# Designing a minibinder against antitoxin HipB

The target is the antitoxin HipB from Bacillota.

Target sequence: MELSEALKMIRSELGITQEELAKEVHVSFSTVNRWENNKSIPNPIGRVVLLDFFQKRKASSYLIEELKKCK

Starting binder sequence: SDSDDEFLETIIPVLEEMSDDELDRASAEFGKDFSDEELEKLTEIVEKYVERNRGNPAGRRKVSKRELERLLRFFERIRERRNS

In silico complex, binder last:
Amino acid sequence: MELSEALKMIRSELGITQEELAKEVHVSFSTVNRWENNKSIPNPIGRVVLLDFFQKRKASSYLIEELKKCK
Amino acid sequence: SDSDDEFLETIIPVLEEMSDDELDRASAEFGKDFSDEELEKLTEIVEKYVERNRGNPAGRRKVSKRELERLLRFFERIRERRNS
Repeated sequence: MELSEALKMIRSELGITQEELAKEVHVSFSTVNRWENNKSIPNPIGRVVLLDFFQKRKASSYLIEELKKCK
Repeated sequence: SDSDDEFLETIIPVLEEMSDDELDRASAEFGKDFSDEELEKLTEIVEKYVERNRGNPAGRRKVSKRELERLLRFFERIRERRNS
């Protein structure tokens, strides 16, 4: 699964907007939008922060594992 | 704020496991996610966090001097690249 698809699915599961996600992981709205539209990928620090946030919000294990597999 | 501190506390262990070269490379990559204005706000958060934790034994997590120095290096490297 593409990283952009995993991000959209997790964000939809949690019921938060791109702006809300951006605030929680301390990046701009445009950064989250670029990630979700395949215009950029999160760096290793961004990936750790995303995973930590999604795990704390109890996103589904399947989607978290899909996100971990993404490049 | 509380969420700002959680953000920084999440990345500190990641920075601790990096070599100096990895940390400098990661700072370059991470800096691409922000405008100059956003980076200034984040730098301010980092500076306040470091100041609070330098002498605060009652913090949520005891943070070593080395951890604080690496956090500062990471974000100051981002800022230095944007200003050069």

All structures and binding outcomes here are computed predictions, with no measured affinities behind them.

## The binder's central loop and first helix

What happens when the starting binder takes p.Phe34Trp/p.Lys41Arg? Predicted affinity rises, and this variant becomes the parent sequence, the design on which further mutations are made. The starting binder has no reliable docked position. Now Trp34, in the central loop, rests against target Val27 and hydrogen-bonds to the backbone of target His26, while Arg41 in helix 3 only grazes His26. Tryptophan offers a larger ring and an NH donor that phenylalanine lacks, which may help, but the two mutations share the credit.

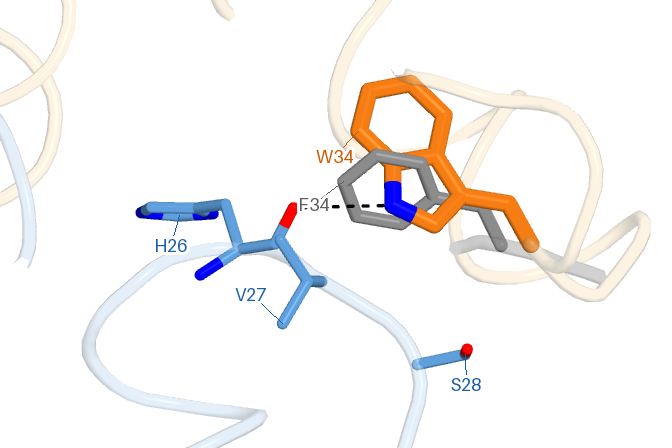
p.Phe34Trp near target His26, Val27 and Ser28, with the old binder laid onto the new pose, the old side chain gray, the new one orange and target residues blue. Only one of the repeated predictions is pictured each time, with dashes for its possible hydrogen bonds; the text goes by what most predictions agree on, which may be fewer bonds.

How does p.Phe7Tyr, which adds a hydroxyl to a ring in helix 1, fare? It comes out ahead in the prediction and is kept. Both rings lie against target His26 and Val49, and binder Phe30 gains a contact with target Pro44. The hydroxyl makes no evident hydrogen bond, so the benefit may come from a subtle reseating of the binder.

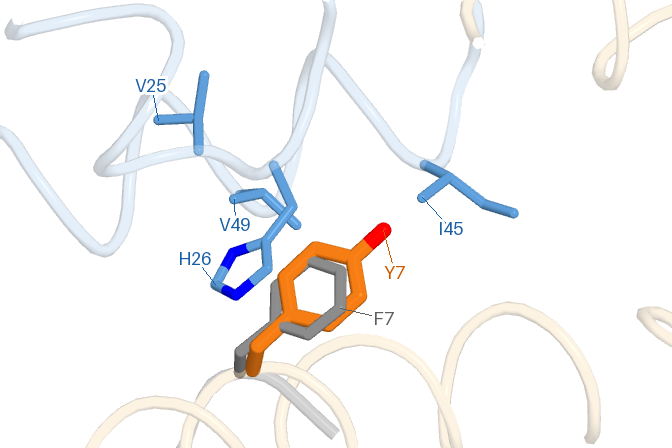
p.Phe7Tyr beside target Val25, His26, Ile45 and Val49.

What does p.Asn56Gly do in a later loop of the binder? It is predicted to be about neutral, and the parent sequence stays as it is. Neither residue has a lasting contact with the target, which probably explains why the side chain can be removed with so little effect.

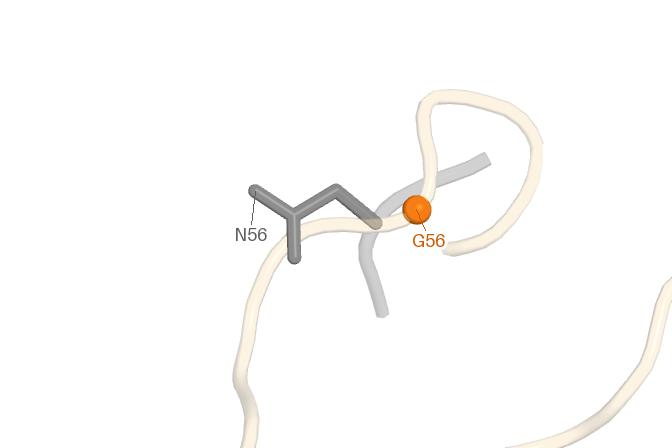
p.Asn56Gly, with no target residue close enough to be drawn.

## The face toward target Ile45 and Val49, and positions around it

What follows from p.Ile11Val/p.Phe30Lys? Predicted affinity falls sharply, and the binder no longer docks convincingly. In the parent sequence, Ile11 of helix 1 touches target Ile45, and Phe30 of helix 2 covers target Asn43, Pro44 and Ile45. Valine shortens one contact, while lysine brings a charge to a largely nonpolar patch. Either could be responsible.

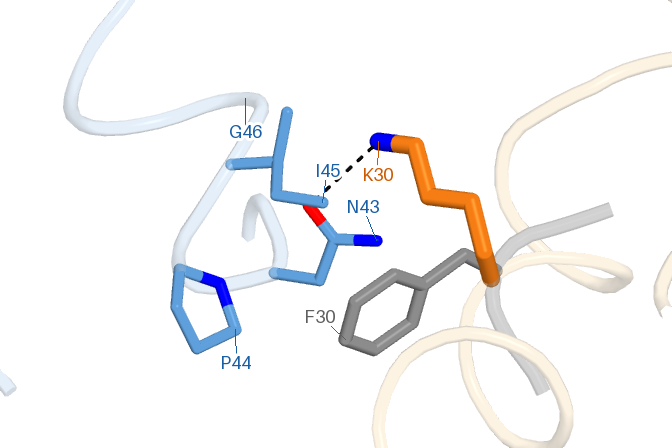
p.Phe30Lys beside target Asn43, Pro44, Ile45 and Gly46.

How does the binder respond to p.Tyr7Met/p.Arg60Leu? This variant comes out far behind in the prediction, with no dependable pose. Tyr7 holds a flat ring against target His26 and Val49, a shape that flexible methionine may not reproduce. Arg60 sits in a loop with no regular target contact, but an effect on the binder's own fold cannot be excluded.

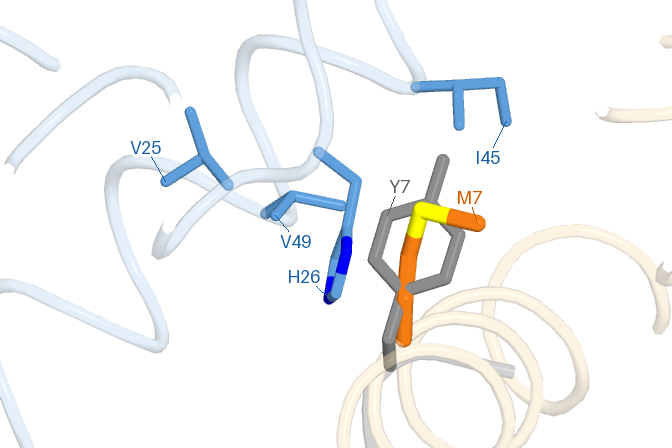
p.Tyr7Met beside target Val25, His26, Ile45 and Val49.

What about p.Leu23Ile, an exchange of isomers in helix 2? It is predicted to be deleterious and is dropped. Neither residue stays in touch with the target, yet the interface shifts. Binder Tyr7 gains a hydrogen bond to the backbone of target Val25, binder Ile11 reaches target Val49, and binder Asp33 forms a salt bridge with target Arg34. In return, binder Thr10 leaves target Val49, binder Phe30 leaves target Pro44, and Asp33 loses a hydrogen bond to target Asn43. Isoleucine branches close to the backbone and may alter how the helices pack.

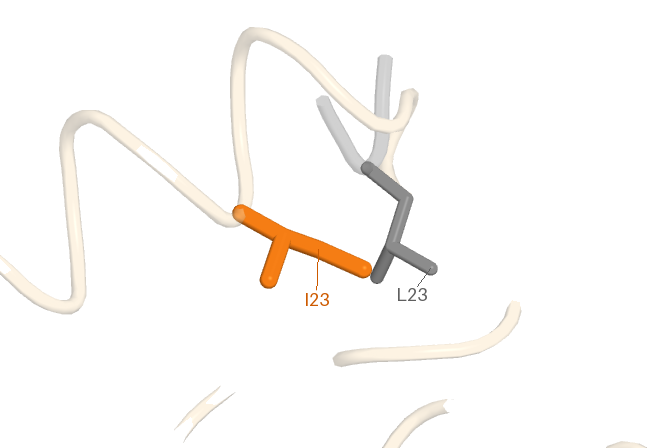
p.Leu23Ile, with no target residue near enough to appear.

## Target Ser28 and Thr31, then the binder's first two helices

Where does p.Glu29Ser/p.Glu38Asp/p.Phe75Leu lead? Predicted affinity rises, and all three mutations enter the parent sequence. Only position 38, in helix 3, keeps in contact with the target. Glu38 touches target Ser28 and hydrogen-bonds to its backbone. Asp38 retains that bond, adds bonds to the side chains of target Ser28 and Thr31, and packs against target Val27. The shorter acid seems well placed to accept hydrogen bonds from these hydroxyls, though its contribution is not isolated.

Elsewhere, binder Ser3 gains a hydrogen bond to target His26, and binder Asp33 trades its contacts with target Thr31 for bonds to target Arg34 and Trp35. Binder Thr10 loses touch with target Val48.

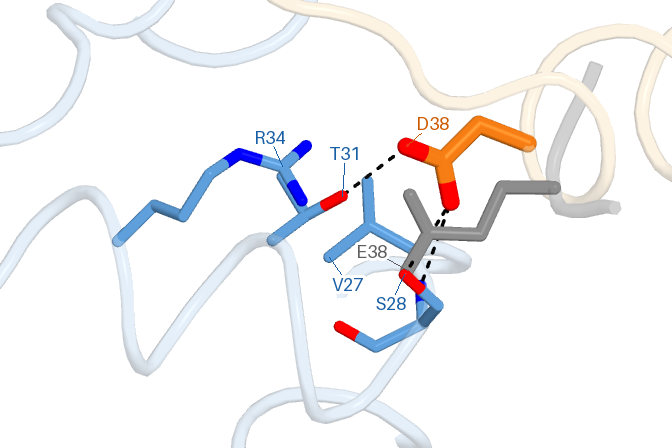
p.Glu38Asp near target Val27, Ser28, Thr31 and Arg34, with the old binder laid onto the new pose.

What is the effect of p.Pro13Asp in helix 1? Predicted affinity drops steeply, and the docking becomes uncertain. Pro13 has no persistent target contact, so lost contacts do not explain this. Proline often bends a helix, and here it may set the angle at which its neighbors meet the target.

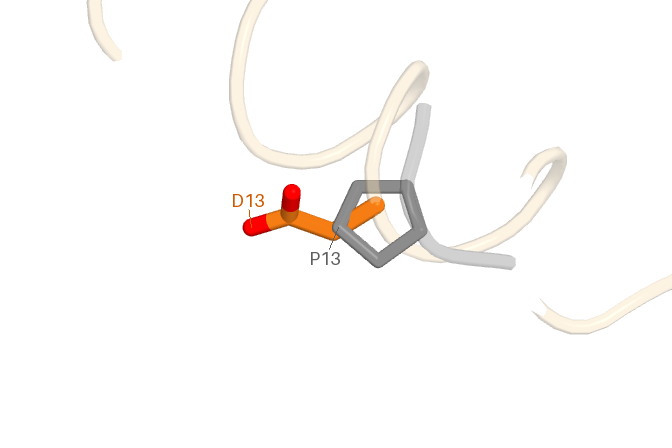
p.Pro13Asp, with no target residue within drawing range.

How does p.Ser3Asn play out at the start of the same helix? It is predicted to be strongly deleterious, leaving no trustworthy pose. Ser3 hydrogen-bonds to target His26. Asparagine can also form such bonds, but its longer, planar amide may not fit the geometry that suits a small hydroxyl.

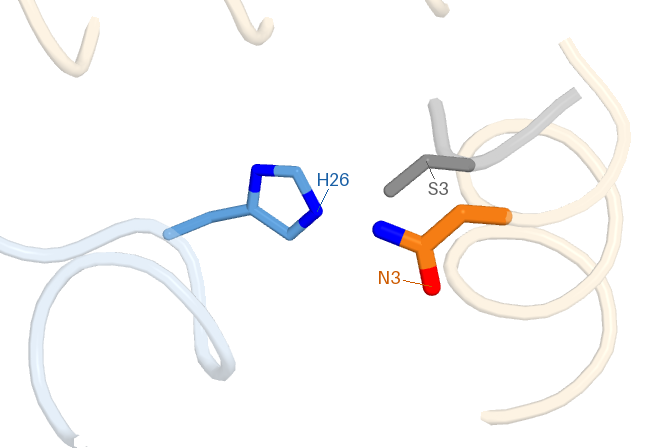
p.Ser3Asn beside target His26.

What happens when p.Thr10Val swaps a hydroxyl for a methyl group? The variant falls far behind in the prediction. Thr10 lies against target Asp52. Valine keeps that contact and also reaches target Val49, but the bond from binder Ser3 to target His26 disappears. A polar group may be the better neighbor for the acidic Asp52, and the added nonpolar contact does not make up the difference.

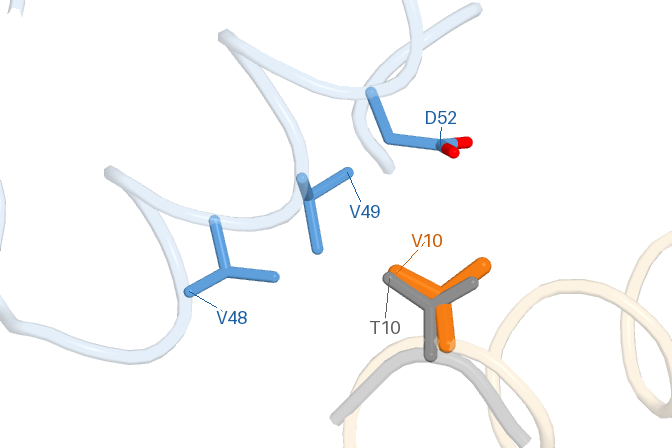
p.Thr10Val beside target Val48, Val49 and Asp52.

And the combination p.Thr10Val/p.Val14Ala/p.Asn56Gly? Predicted affinity again falls a long way, this time with no settled pose. Binder Val14 packs against target Pro44, Ile45 and Val48, and alanine would probably leave a gap there. Yet p.Thr10Val is very costly alone and p.Asn56Gly is neutral in an earlier parent sequence, so the separate cost of p.Val14Ala is unknown.

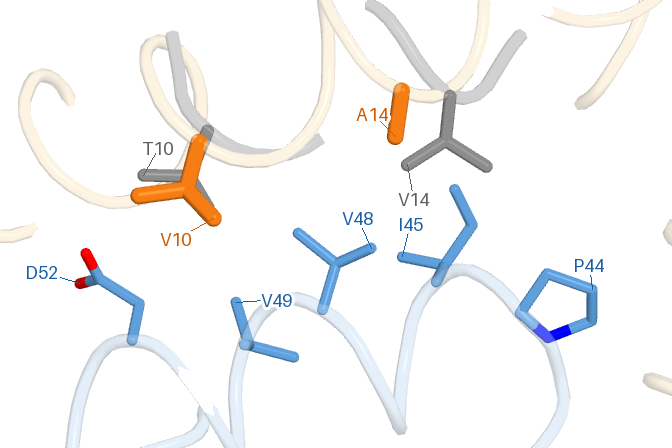
p.Thr10Val and p.Val14Ala near target Pro44, Ile45, Val48, Val49 and Asp52.

What does p.Phe30Met do on its own? It is predicted to be highly deleterious, and the binder finds no clear docking position. Methionine stays hydrophobic but gives up the broad ring that covers target Asn43, Pro44 and Ile45. Together with the earlier lysine variant, this suggests that the patch favors a rigid aromatic surface over a flexible chain.

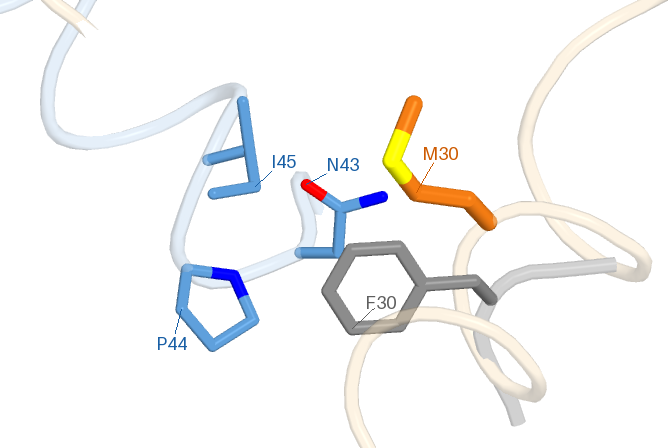
p.Phe30Met beside target Asn43, Pro44 and Ile45.

## The polar contacts around binder Asp33 and helix 3

How does p.Ser35Val/p.Glu37Gln turn out? It trails far behind in the prediction and has no reliable pose. Binder Ser35, in the central loop, only brushes target Ser28, Thr31 and Arg34, while Glu37 in helix 3 rests on target Ser28. Valine may crowd this polar spot or strain the loop, and glutamine removes a charge. Their effects cannot be separated.

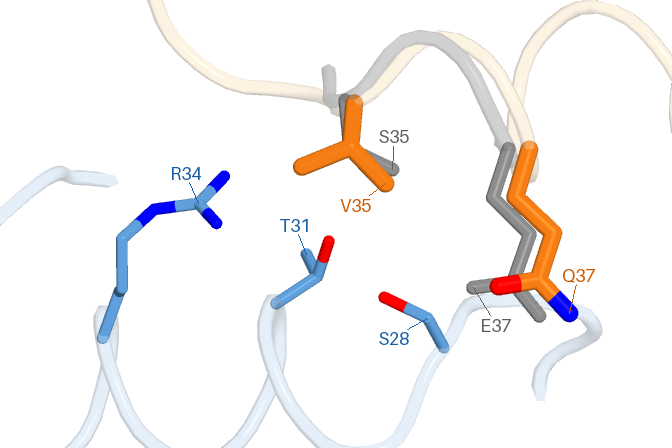
p.Ser35Val and p.Glu37Gln near target Ser28, Thr31 and Arg34.

What comes of p.Asp4Gly/p.Asp33Glu/p.Glu37Arg? Predicted affinity plunges, and the pose becomes doubtful. Binder Asp33, in helix 2, is a hub. Its backbone bonds to target Arg34, it hydrogen-bonds to target Trp35, Ser40 and Asn43, including the Asn43 backbone, and it packs against target Pro42 and Asn43. An extra methylene could push its carboxylate out of register. However, the variant also reverses a charge beside target Ser28 and places flexible glycine near target His26, so the cause is uncertain.

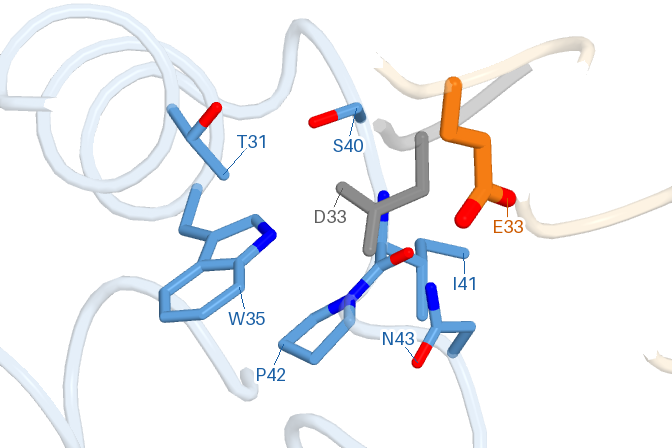
p.Asp33Glu near target Trp35, Ser40, Pro42 and Asn43, with the variant laid onto the earlier design's pose.

What changes with p.Arg41Gln alone? The variant comes out far behind in the prediction. Arg41 by now packs against target His26, whereas glutamine scarcely reaches it. Arginine's length and flat guanidinium group probably suit the histidine ring, which would also fit its arrival in place of lysine in the first variant.

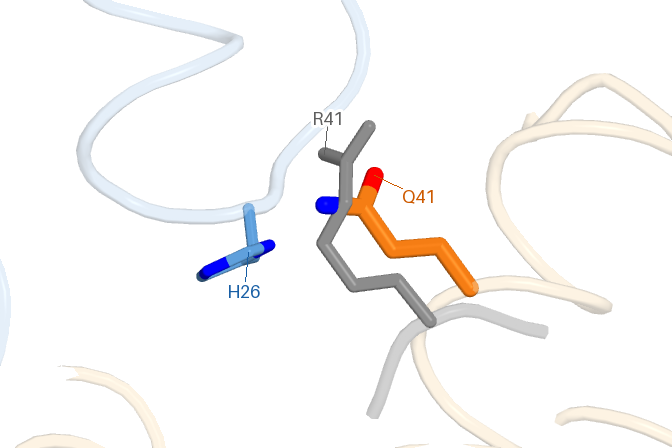
p.Arg41Gln beside target His26, with the old binder laid onto the new pose.

How about p.Asp33Leu/p.Ser35Gln/p.Asp38Arg? The set is predicted to be severely deleterious, and no convincing complex forms. Leucine cannot make the side-chain hydrogen bonds of binder Asp33, arginine replaces the compact acceptor facing target Ser28 and Thr31, and glutamine adds bulk to the loop. Both aspartate networks are probably disrupted, though no single mutation can be blamed.

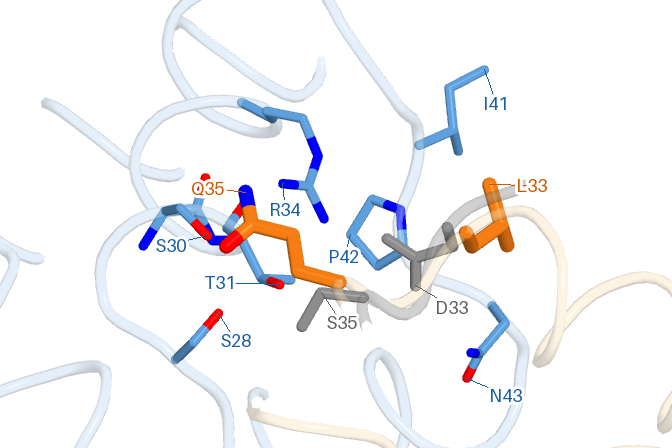
p.Asp33Leu and p.Ser35Gln near target Ser28, Thr31, Arg34, Pro42 and Asn43, with the variant laid onto the earlier design's pose.

## Around target His26 and along helix 1

What results from p.Asp4Glu/p.Asp38Ser/p.Arg41Ala? Predicted affinity falls heavily, with no dependable docking. Serine lacks the charge and reach of binder Asp38 toward target Ser28 and Thr31. Alanine removes most of the side chain that lies against target His26, where glutamine is already a poor substitute. Binder Asp4 only skims His26, so its contacts say little about its share.

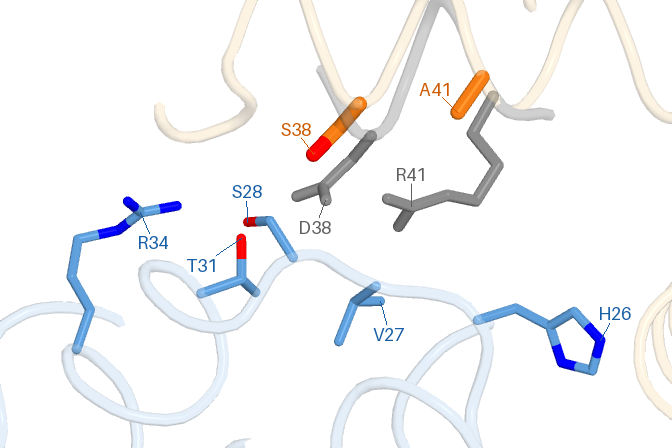
p.Asp38Ser and p.Arg41Ala near target His26, Val27, Ser28 and Thr31, with the variant laid onto the earlier design's pose.

What does p.Asp4Glu do by itself? It is predicted to be beneficial and joins the parent sequence. Glu4 touches target His26 as lightly as aspartate does, but binder Ile45 in helix 3 now packs against that histidine. The gain may be indirect, perhaps through glutamate's greater preference for helices. This result also points to positions 38 and 41 as the likely trouble in the previous variant.

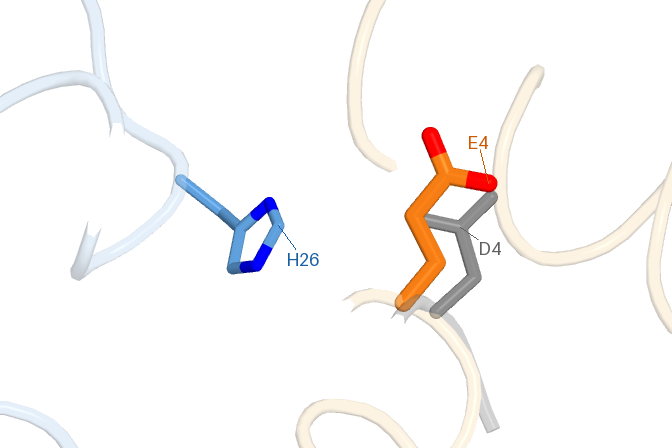
p.Asp4Glu beside target His26.

How does p.Glu6Asp/p.Ile11Leu/p.Ile45Trp compare? It lands far behind in the prediction, without a credible pose. In the parent sequence, binder Glu6 forms a salt bridge with target Lys56, binder Ile11 touches target Ile45, and the binder's own Ile45 meets target His26. Aspartate may fall short of the lysine, leucine reshapes a nonpolar contact, and tryptophan may crowd the histidine. Any of these could account for the loss.

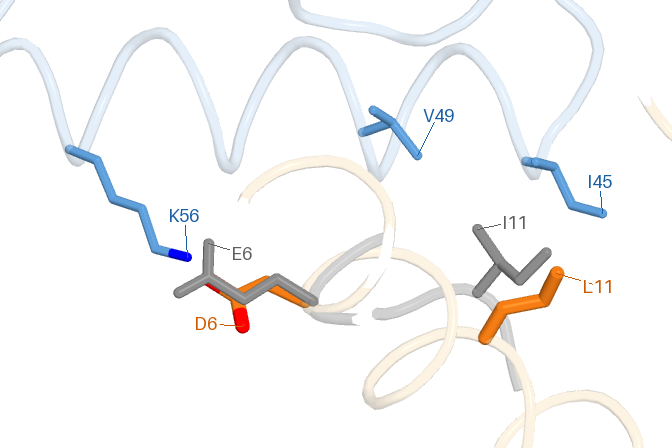
p.Ile11Leu and p.Glu6Asp near target Ile45, Val49 and Lys56, with the variant laid onto the earlier design's pose.

## The interface as a whole

The best design carries p.Asp4Glu/p.Phe7Tyr/p.Glu29Ser/p.Phe34Trp/p.Glu38Asp/p.Lys41Arg/p.Phe75Leu. It comes out far ahead of the starting binder in the prediction, and its interface is modelled with confidence.

Final binder sequence: SDSEDEYLETIIPVLEEMSDDELDRASASFGKDWSDEDLERLTEIVEKYVERNRGNPAGRRKVSKRELERLLRFLERIRERRNS

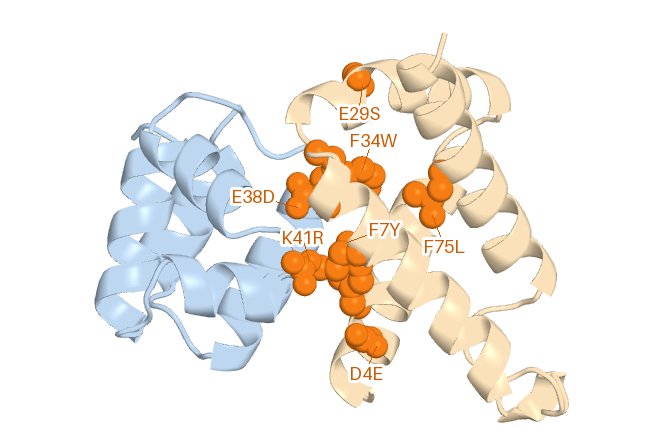
The whole final complex, with the target pale blue, the binder pale orange and side chains that differ from the start shown as orange spheres.

The predictions favor a fitted nonpolar cover for target Ile45, supplied by binder Ile11, Val14, Leu15, Phe30 and Trp34. An aromatic ring at position 30 has the clearest support. Trp34 now lies against target Asn43 and Ile45, so its early contacts with target His26 and Val27 do not last.

Around target His26, the predictions favor a small hydroxyl at binder position 3, tyrosine at 7 and arginine at 41, with Glu4 close by and binder Ile45 completing the packing. Threonine is preferred to valine at position 10, against target Val49 and Asp52, and binder Glu6 supplies an acid for target Lys56.

The polar region appears to suit short acids, with binder Asp33 bonding to target Arg34, Trp35 and Asn43, and binder Asp38 to target Ser28 and Thr31, although the evidence for both comes from combined mutations. The predictions argue against replacing the interface rings with flexible chains, shortening Arg41 or disturbing these aspartates. They also favor leaving binder Pro13 and Leu23 alone, even though neither has a steady contact with HipB.